Scientist: This site on bacteriohemerythrin mixes greasy side chains with acids and bases along a largely helical surface. How does an antibody Fv cover the former while satisfying the latter?

The target is: MIKWKEEYKIGVEQIDKQHQKLFEIANEAYELLKNDFCYDKFDRIIEILTQLRDYAIYHFKSEEEYMLSINYKGYPAQKEAHDSFVDKLNAVKLDTIDENQNQYILELLDFIINWISNHILGSDKLIVSQK

The starting Fv is: VH: QVQLVQSGAEVKKPGASVKVSCKASGYTSTYDYNHWVRQAPGQGLEWMGYILLRRGTTKYHQNFKDRVTMTRDTSISTAYMELSRLRSDDTAVYYCARQDPWKPGYSAFYYWGQGTTVTVSS VL: DIVMSQSPSSLSASVGDRVTITCKSSQSINLYGTPMYSLAWYQQKPGKSPKLLIYWADTLASGVPDRFSGSGSGTDFTLTISSLQPEDFATYYCQQNVTPTTFGQGTKLEIK

Structure prediction before any mutation:
Amino acid sequence: MIKWKEEYKIGVEQIDKQHQKLFEIANEAYELLKNDFCYDKFDRIIEILTQLRDYAIYHFKSEEEYMLSINYKGYPAQKEAHDSFVDKLNAVKLDTIDENQNQYILELLDFIINWISNHILGSDKLIVSQK
Amino acid sequence: QVQLVQSGAEVKKPGASVKVSCKASGYTSTYDYNHWVRQAPGQGLEWMGYILLRRGTTKYHQNFKDRVTMTRDTSISTAYMELSRLRSDDTAVYYCARQDPWKPGYSAFYYWGQGTTVTVSS
Amino acid sequence: DIVMSQSPSSLSASVGDRVTITCKSSQSINLYGTPMYSLAWYQQKPGKSPKLLIYWADTLASGVPDRFSGSGSGTDFTLTISSLQPEDFATYYCQQNVTPTTFGQGTKLEIK
Repeated sequence: MIKWKEEYKIGVEQIDKQHQKLFEIANEAYELLKNDFCYDKFDRIIEILTQLRDYAIYHFKSEEEYMLSINYKGYPAQKEAHDSFVDKLNAVKLDTIDENQNQYILELLDFIINWISNHILGSDKLIVSQK
Repeated sequence: QVQLVQSGAEVKKPGASVKVSCKASGYTSTYDYNHWVRQAPGQGLEWMGYILLRRGTTKYHQNFKDRVTMTRDTSISTAYMELSRLRSDDTAVYYCARQDPWKPGYSAFYYWGQGTTVTVSS
Repeated sequence: DIVMSQSPSSLSASVGDRVTITCKSSQSINLYGTPMYSLAWYQQKPGKSPKLLIYWADTLASGVPDRFSGSGSGTDFTLTISSLQPEDFATYYCQQNVTPTTFGQGTKLEIK
């Protein structure tokens, strides 16, 4: 449960809006995880995780374009972090979640949310401190 | 490395039914949507409907909803499409295609079967 | 249904040519309430099943050569092949999937 705060802004309007959207999607999944009354809760979590993954990749492209436009020295490390995250997502094997799919989905959700939160709150702040 | 292998070609008479199978090998998930798309000779792609493998929930295009039934058997990784009351204009290649939630571009169809030719003639 | 209109319906070109195919949706095809688009491009060779080339209007699928590119926004989208190769002669389809999926009518690309 990560609430968006104005202090998380880095000062680039497009990127800040995208970070806000990422937190919105992630928090929707987190709130649904806590909802014991939802019959289809894990089906819906997978749908939200798909949105989160797709939007994160879209966001990475926007962020990389911005970093290149300002000749950001940290671009190679950021690009590698983005590519590594996408590679981990592409390696997910949903067939391992047959009877235990609820547990696997929860672990995947936790991985994605934690990665995005740490990336946004840590690494992305460094982009604007260059100069 | 997902492969979708469909059942073989069929020749049917008007009024009959056909049931096409689509078996997945390699990694598969019950969260996939299995779509059926047909292509008449010299024509474009026509979406028929989908089945959500996890729940068996279906959505059919209005043009087919009175004649099509989509089912699956997740224990053998196989989806089925049955089209009844066949007409000569149902002659087409029938494809299965998978919408995979864990591929980037979730809304796109990453995997396609080789197609099953169905010929409806008197 | 959202109508996907492609143009041209066919064209002839030579190896090395730059080719542009357009696709227009009858209404908005944004994904997830964002400026991402549910617009995919497929290549289909005679006797073969379609193959995904582009998703999200502008993103290459894995293993697709970079001579293929996609662009567009709103309702107007373009597939470009920057330098045609012999293996690129095929029929190309655009697709949306924000409602029941629909395909464009196809564009046949033939060797001159």

Colleague: Every structure here is computed, as is each gain or loss in binding, and no measurement confirms them. Numbering runs sequentially along each chain.

Scientist: What does serine in place of light-chain Asn97 do? That CDR-L3 asparagine has no steady target contact.

Colleague: The mutant is predicted to bind worse than the starting design. Its pose is uncertain, and the contacts don't explain the loss.

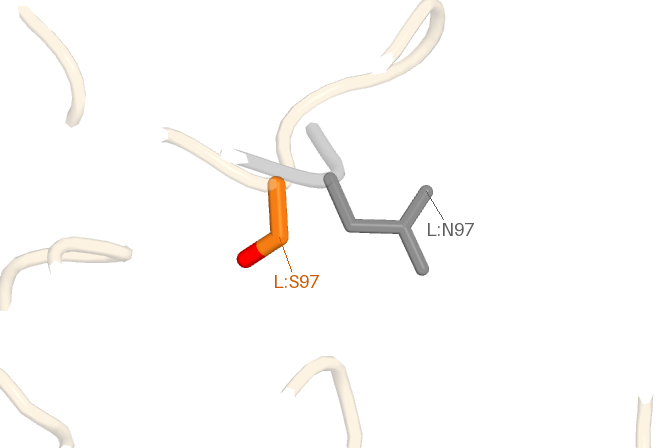
Light-chain Asn97 (gray) becomes serine (orange), with no target residue (blue in close-ups) near enough to draw. In every panel, a dashed line is a polar contact in that particular model; the text follows the consensus of the predictions, so the two can differ.

Scientist: And aspartate in place of light-chain Gly33, which grazes target Lys21 from CDR-L1?

Colleague: It is predicted to bind far worse. No reliable structure emerges, but the loop may need glycine's flexibility.

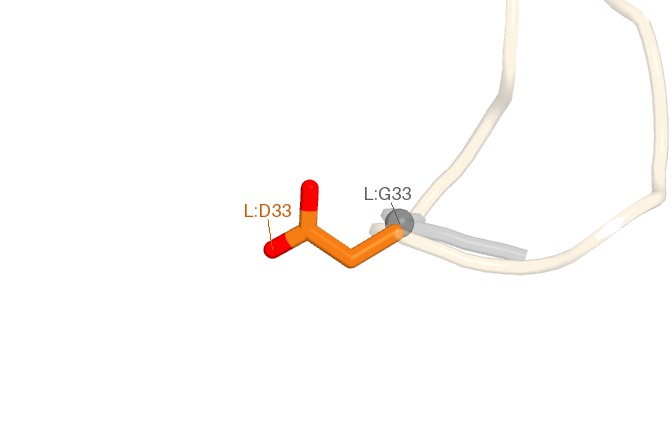
Aspartate replaces light-chain Gly33, with no target residue close enough to show.

Scientist: Neighboring light-chain Tyr32 lies against target Gln51 and Asp54, hydrogen-bonding to Asp54 and, through its backbone, Lys21. What about isoleucine in its place?

Colleague: That is predicted to destabilize the complex greatly. The new contacts are unclear, though losing both ring and hydroxyl probably matters.

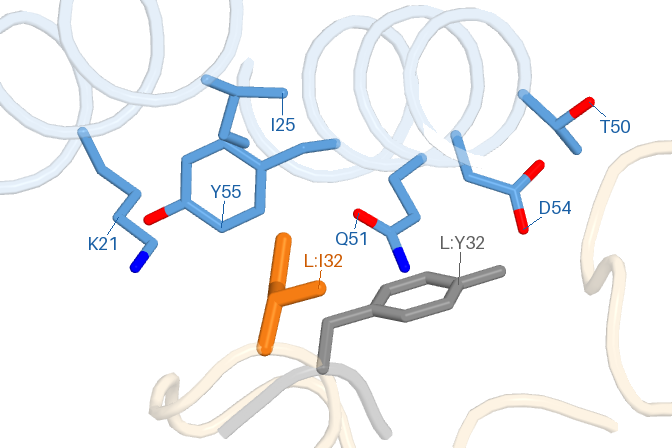
Isoleucine replaces light-chain Tyr32 near target Lys21, Gln51 and Asp54.

Scientist: In CDR-H3, take phenylalanine in place of heavy-chain Trp102. The tryptophan nestles among target Leu49, Val92, Leu94 and Leu108, its backbone hydrogen-bonding to Arg53.

Colleague: Predicted binding is far worse, with no dependable pose. A smaller ring may underfill that hydrophobic pocket.

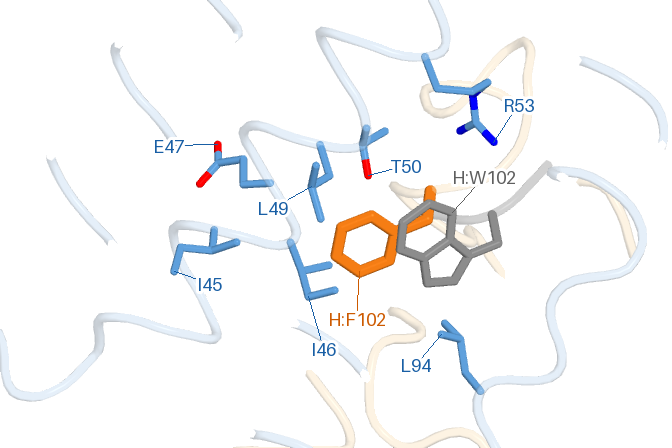
Phenylalanine replaces heavy-chain Trp102, overlaid on the earlier pose near target Leu49, Arg53 and Leu94.

Scientist: What about phenylalanine in place of light-chain Met36, which rests on target Asp54, Tyr55 and Tyr58?

Colleague: This CDR-L1 mutant is predicted to bind far worse. Its placement is unresolved; perhaps a rigid ring cannot fit where methionine bends.

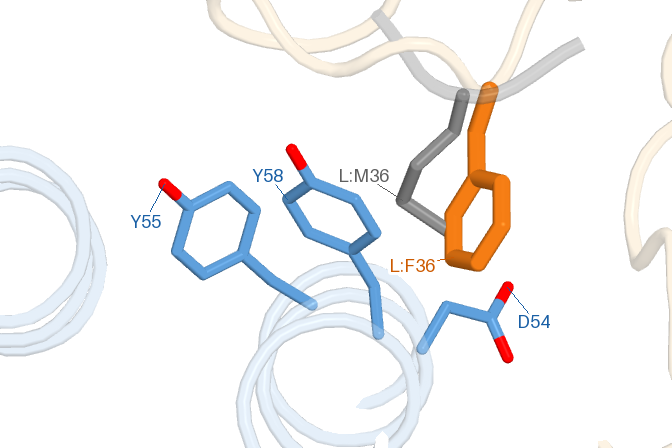
Phenylalanine replaces light-chain Met36 near target Asp54, Tyr55 and Tyr58.

Scientist: And leucine in place of heavy-chain Trp102, among the target's leucines and valine?

Colleague: The swap is predicted to destabilize the complex greatly, leaving its geometry uncertain. Hydrophobicity alone seems insufficient.

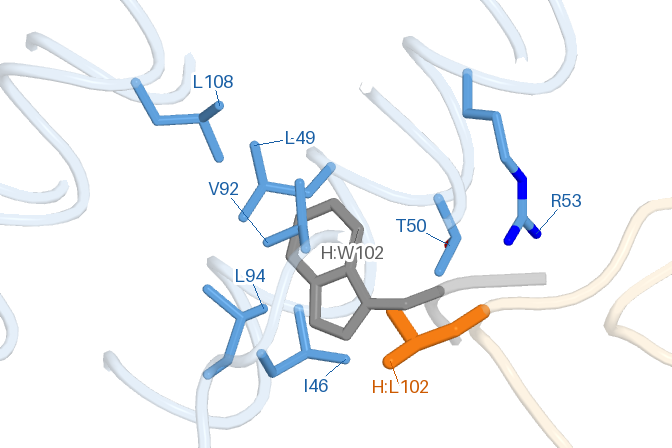
Leucine replaces heavy-chain Trp102 near target Leu49, Val92, Leu94 and Leu108.

Scientist: Light-chain Asp58, in CDR-L2, forms a salt bridge with target Lys61. What happens with alanine in its place?

Colleague: It is predicted to bind worse. There is no trustworthy pose, but the missing charge pair is the likely cost.

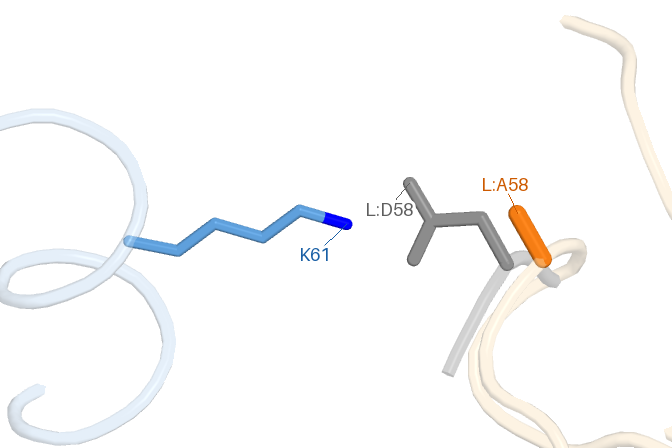
Alanine replaces light-chain Asp58 near target Lys61.

Scientist: Consider histidine in place of heavy-chain Arg54, which lies against target Asp43 and salt-bridges to it from CDR-H2.

Colleague: Predicted binding worsens. The contacts are uncertain, but histidine, shorter and mostly neutral, probably cannot keep that bridge.

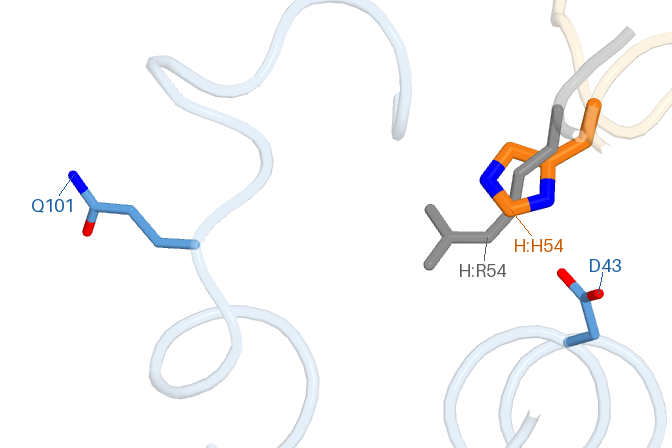
Histidine replaces heavy-chain Arg54 near target Asp43 and Gln101.

Scientist: How about valine in place of light-chain Met36, against the target's aspartate and tyrosines?

Colleague: It is predicted to bind far worse, without a clear pose. Taken with phenylalanine, this suggests the position needs both reach and flexibility.

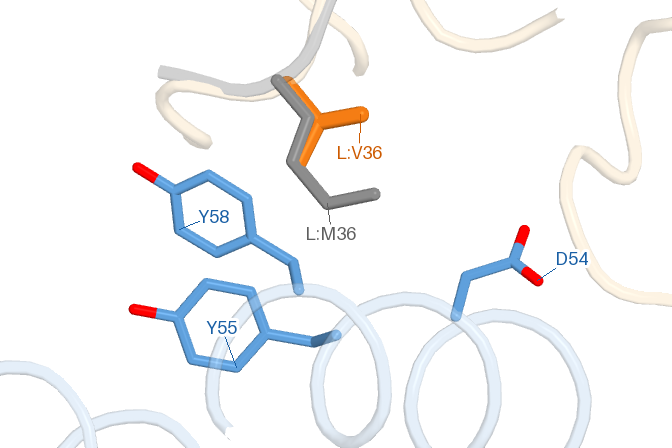
Valine replaces light-chain Met36, overlaid on the earlier pose near target Asp54, Tyr55 and Tyr58.

Scientist: And threonine in place of heavy-chain Pro104, which touches target Ile57 and Asn90?

Colleague: That is predicted to destabilize the complex substantially. The new arrangement is unclear; proline's ring may hold CDR-H3 in shape.

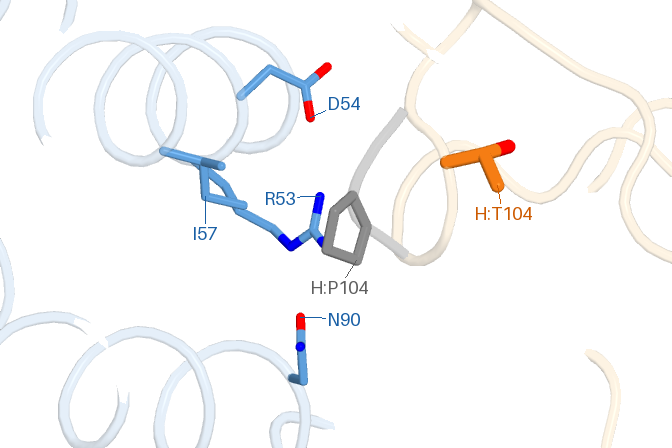
Threonine replaces heavy-chain Pro104 near target Ile57 and Asn90.

Scientist: Light-chain Thr34 meets target Tyr55 from CDR-L1. What does serine do in its place?

Colleague: It is predicted to bind worse. Serine still touches Tyr55, while heavy-chain Pro101 and light-chain Pro35 gain contacts with target Thr50 and Tyr58, respectively. Those changes don't explain the loss, though threonine's methyl may improve the fit.

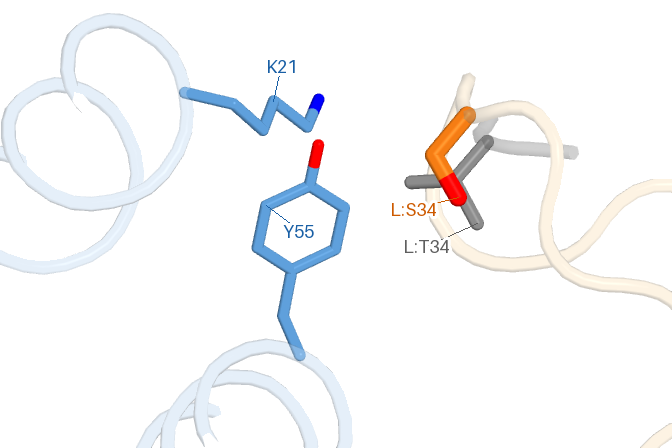
Serine replaces light-chain Thr34 near target Lys21 and Tyr55.

Scientist: What about aspartate in place of heavy-chain Arg55, CDR-H2's other salt bridge to target Asp43?

Colleague: Predicted binding is far worse. No pose is convincing, but an acid facing an acid probably turns attraction into repulsion. The starting design remains the running best.

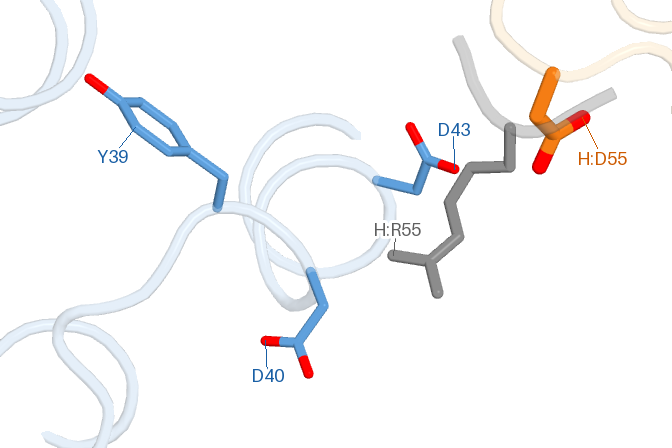
Aspartate replaces heavy-chain Arg55 near target Asp40 and Asp43.

Scientist: In CDR-H1, take phenylalanine in place of heavy-chain Tyr31. The tyrosine contacts target Asp43, Ile46, Gln101 and Ile105, hydrogen-bonding to Gln101.

Colleague: This mutant is predicted to bind better and becomes the running best. The ring now sits against target Ile46, Leu94 and Ile97. Dropping the hydroxyl sacrifices a hydrogen bond, but apparently lets the ring settle into more hydrophobic surroundings.

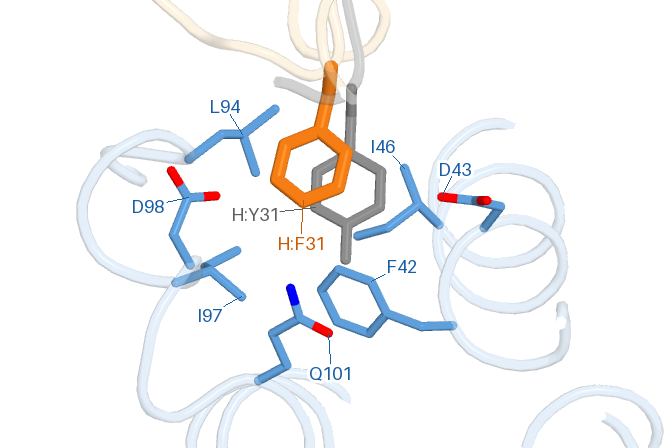
Phenylalanine replaces heavy-chain Tyr31 near target Ile46, Leu94, Ile97 and Gln101.

Scientist: On that background, what about glutamine in place of heavy-chain Trp102? Here tryptophan touches target Leu49, Leu89, Asn90, Val92 and Leu94, hydrogen-bonds to Leu89's backbone, and keeps its own backbone bond to Arg53.

Colleague: It is predicted to bind far worse. Glutamine touches target Leu94 and hydrogen-bonds to the backbones of Val92 and Leu94, but loses the other contacts.

Nearby, heavy-chain Phe31 trades target Leu94 for Asp43 and Glu47, and heavy-chain Ser29 meets target Asp95. Heavy-chain Tyr27 and Pro101 lose hydrogen bonds to the target. New polar bonds seemingly cannot replace tryptophan's broad ring, so tryptophan stays.

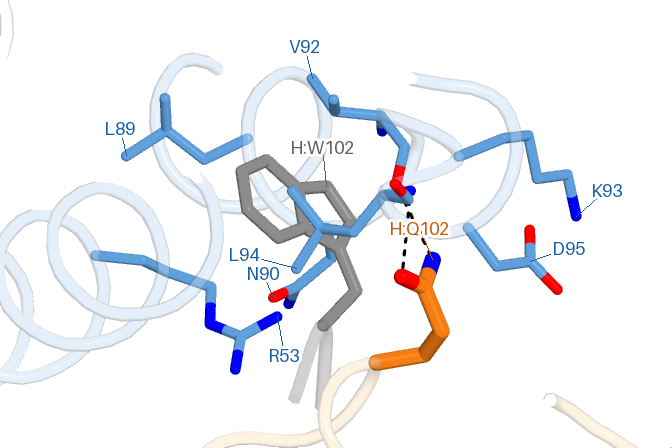
Glutamine replaces heavy-chain Trp102 near target Arg53, Leu89, Val92 and Leu94.

Scientist: And serine in place of heavy-chain Tyr106, which leans on target Thr50 from CDR-H3?

Colleague: That is predicted to stabilize the complex greatly, giving a new running best. Serine hydrogen-bonds to target Asp54. Heavy-chain Trp102 gains packing against target Arg53 and a hydrogen bond to target Val92's backbone, while heavy-chain Thr30 reaches target Asp95.

Backbone hydrogen bonds from heavy-chain Pro101 to target Thr50 and light-chain Tyr32 to target Lys21 disappear. The small polar side chain may more than compensate by pairing with the acid and letting the loop seat more snugly.

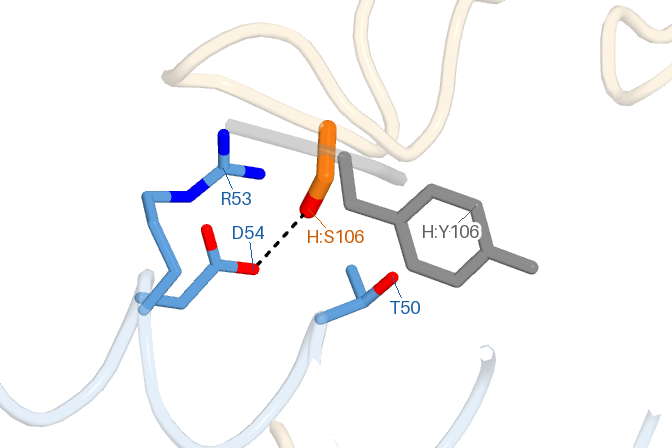
Serine replaces heavy-chain Tyr106 near target Thr50, Arg53 and Asp54.

Scientist: Which design is best overall?

Colleague: The one carrying heavy-chain Phe31 and Ser106. It is predicted to bind far better than the start, with a confidently modelled interface.

Its sequence is: VH: QVQLVQSGAEVKKPGASVKVSCKASGYTSTFDYNHWVRQAPGQGLEWMGYILLRRGTTKYHQNFKDRVTMTRDTSISTAYMELSRLRSDDTAVYYCARQDPWKPGSSAFYYWGQGTTVTVSS VL: DIVMSQSPSSLSASVGDRVTITCKSSQSINLYGTPMYSLAWYQQKPGKSPKLLIYWADTLASGVPDRFSGSGSGTDFTLTISSLQPEDFATYYCQQNVTPTTFGQGTKLEIK

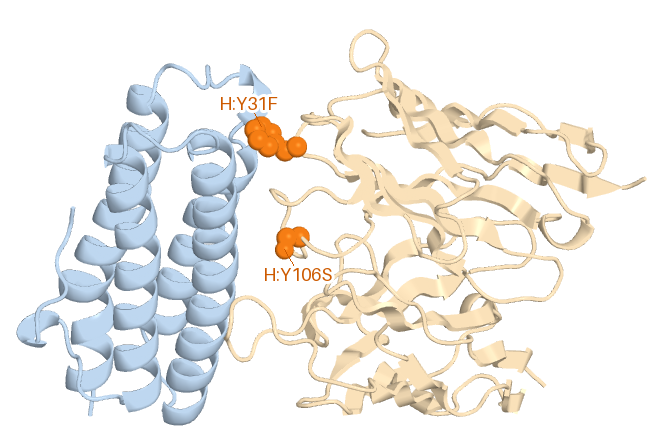
The final complex shows the target in pale blue, the binder in pale orange, and heavy-chain Phe31 and Ser106 as orange spheres.

Scientist: So what does this target want from a binder?

Colleague: On the heavy-chain side, the predictions favor tryptophan at 102 in the hydrophobic pocket, phenylalanine at 31 against target Ile46 and Leu94, and proline at 104. They also favor a small hydrogen-bonding serine at 106 facing target Asp54, and arginines at 54 and 55 facing target Asp43.

On the light-chain side, they favor tyrosine at 32, glycine at 33, threonine at 34, flexible methionine at 36, and an acid at 58 opposite target Lys61.

They argue against shrinking the tryptophan, making the methionine branched or aromatic, replacing that glycine or proline, and removing or reversing paired charges.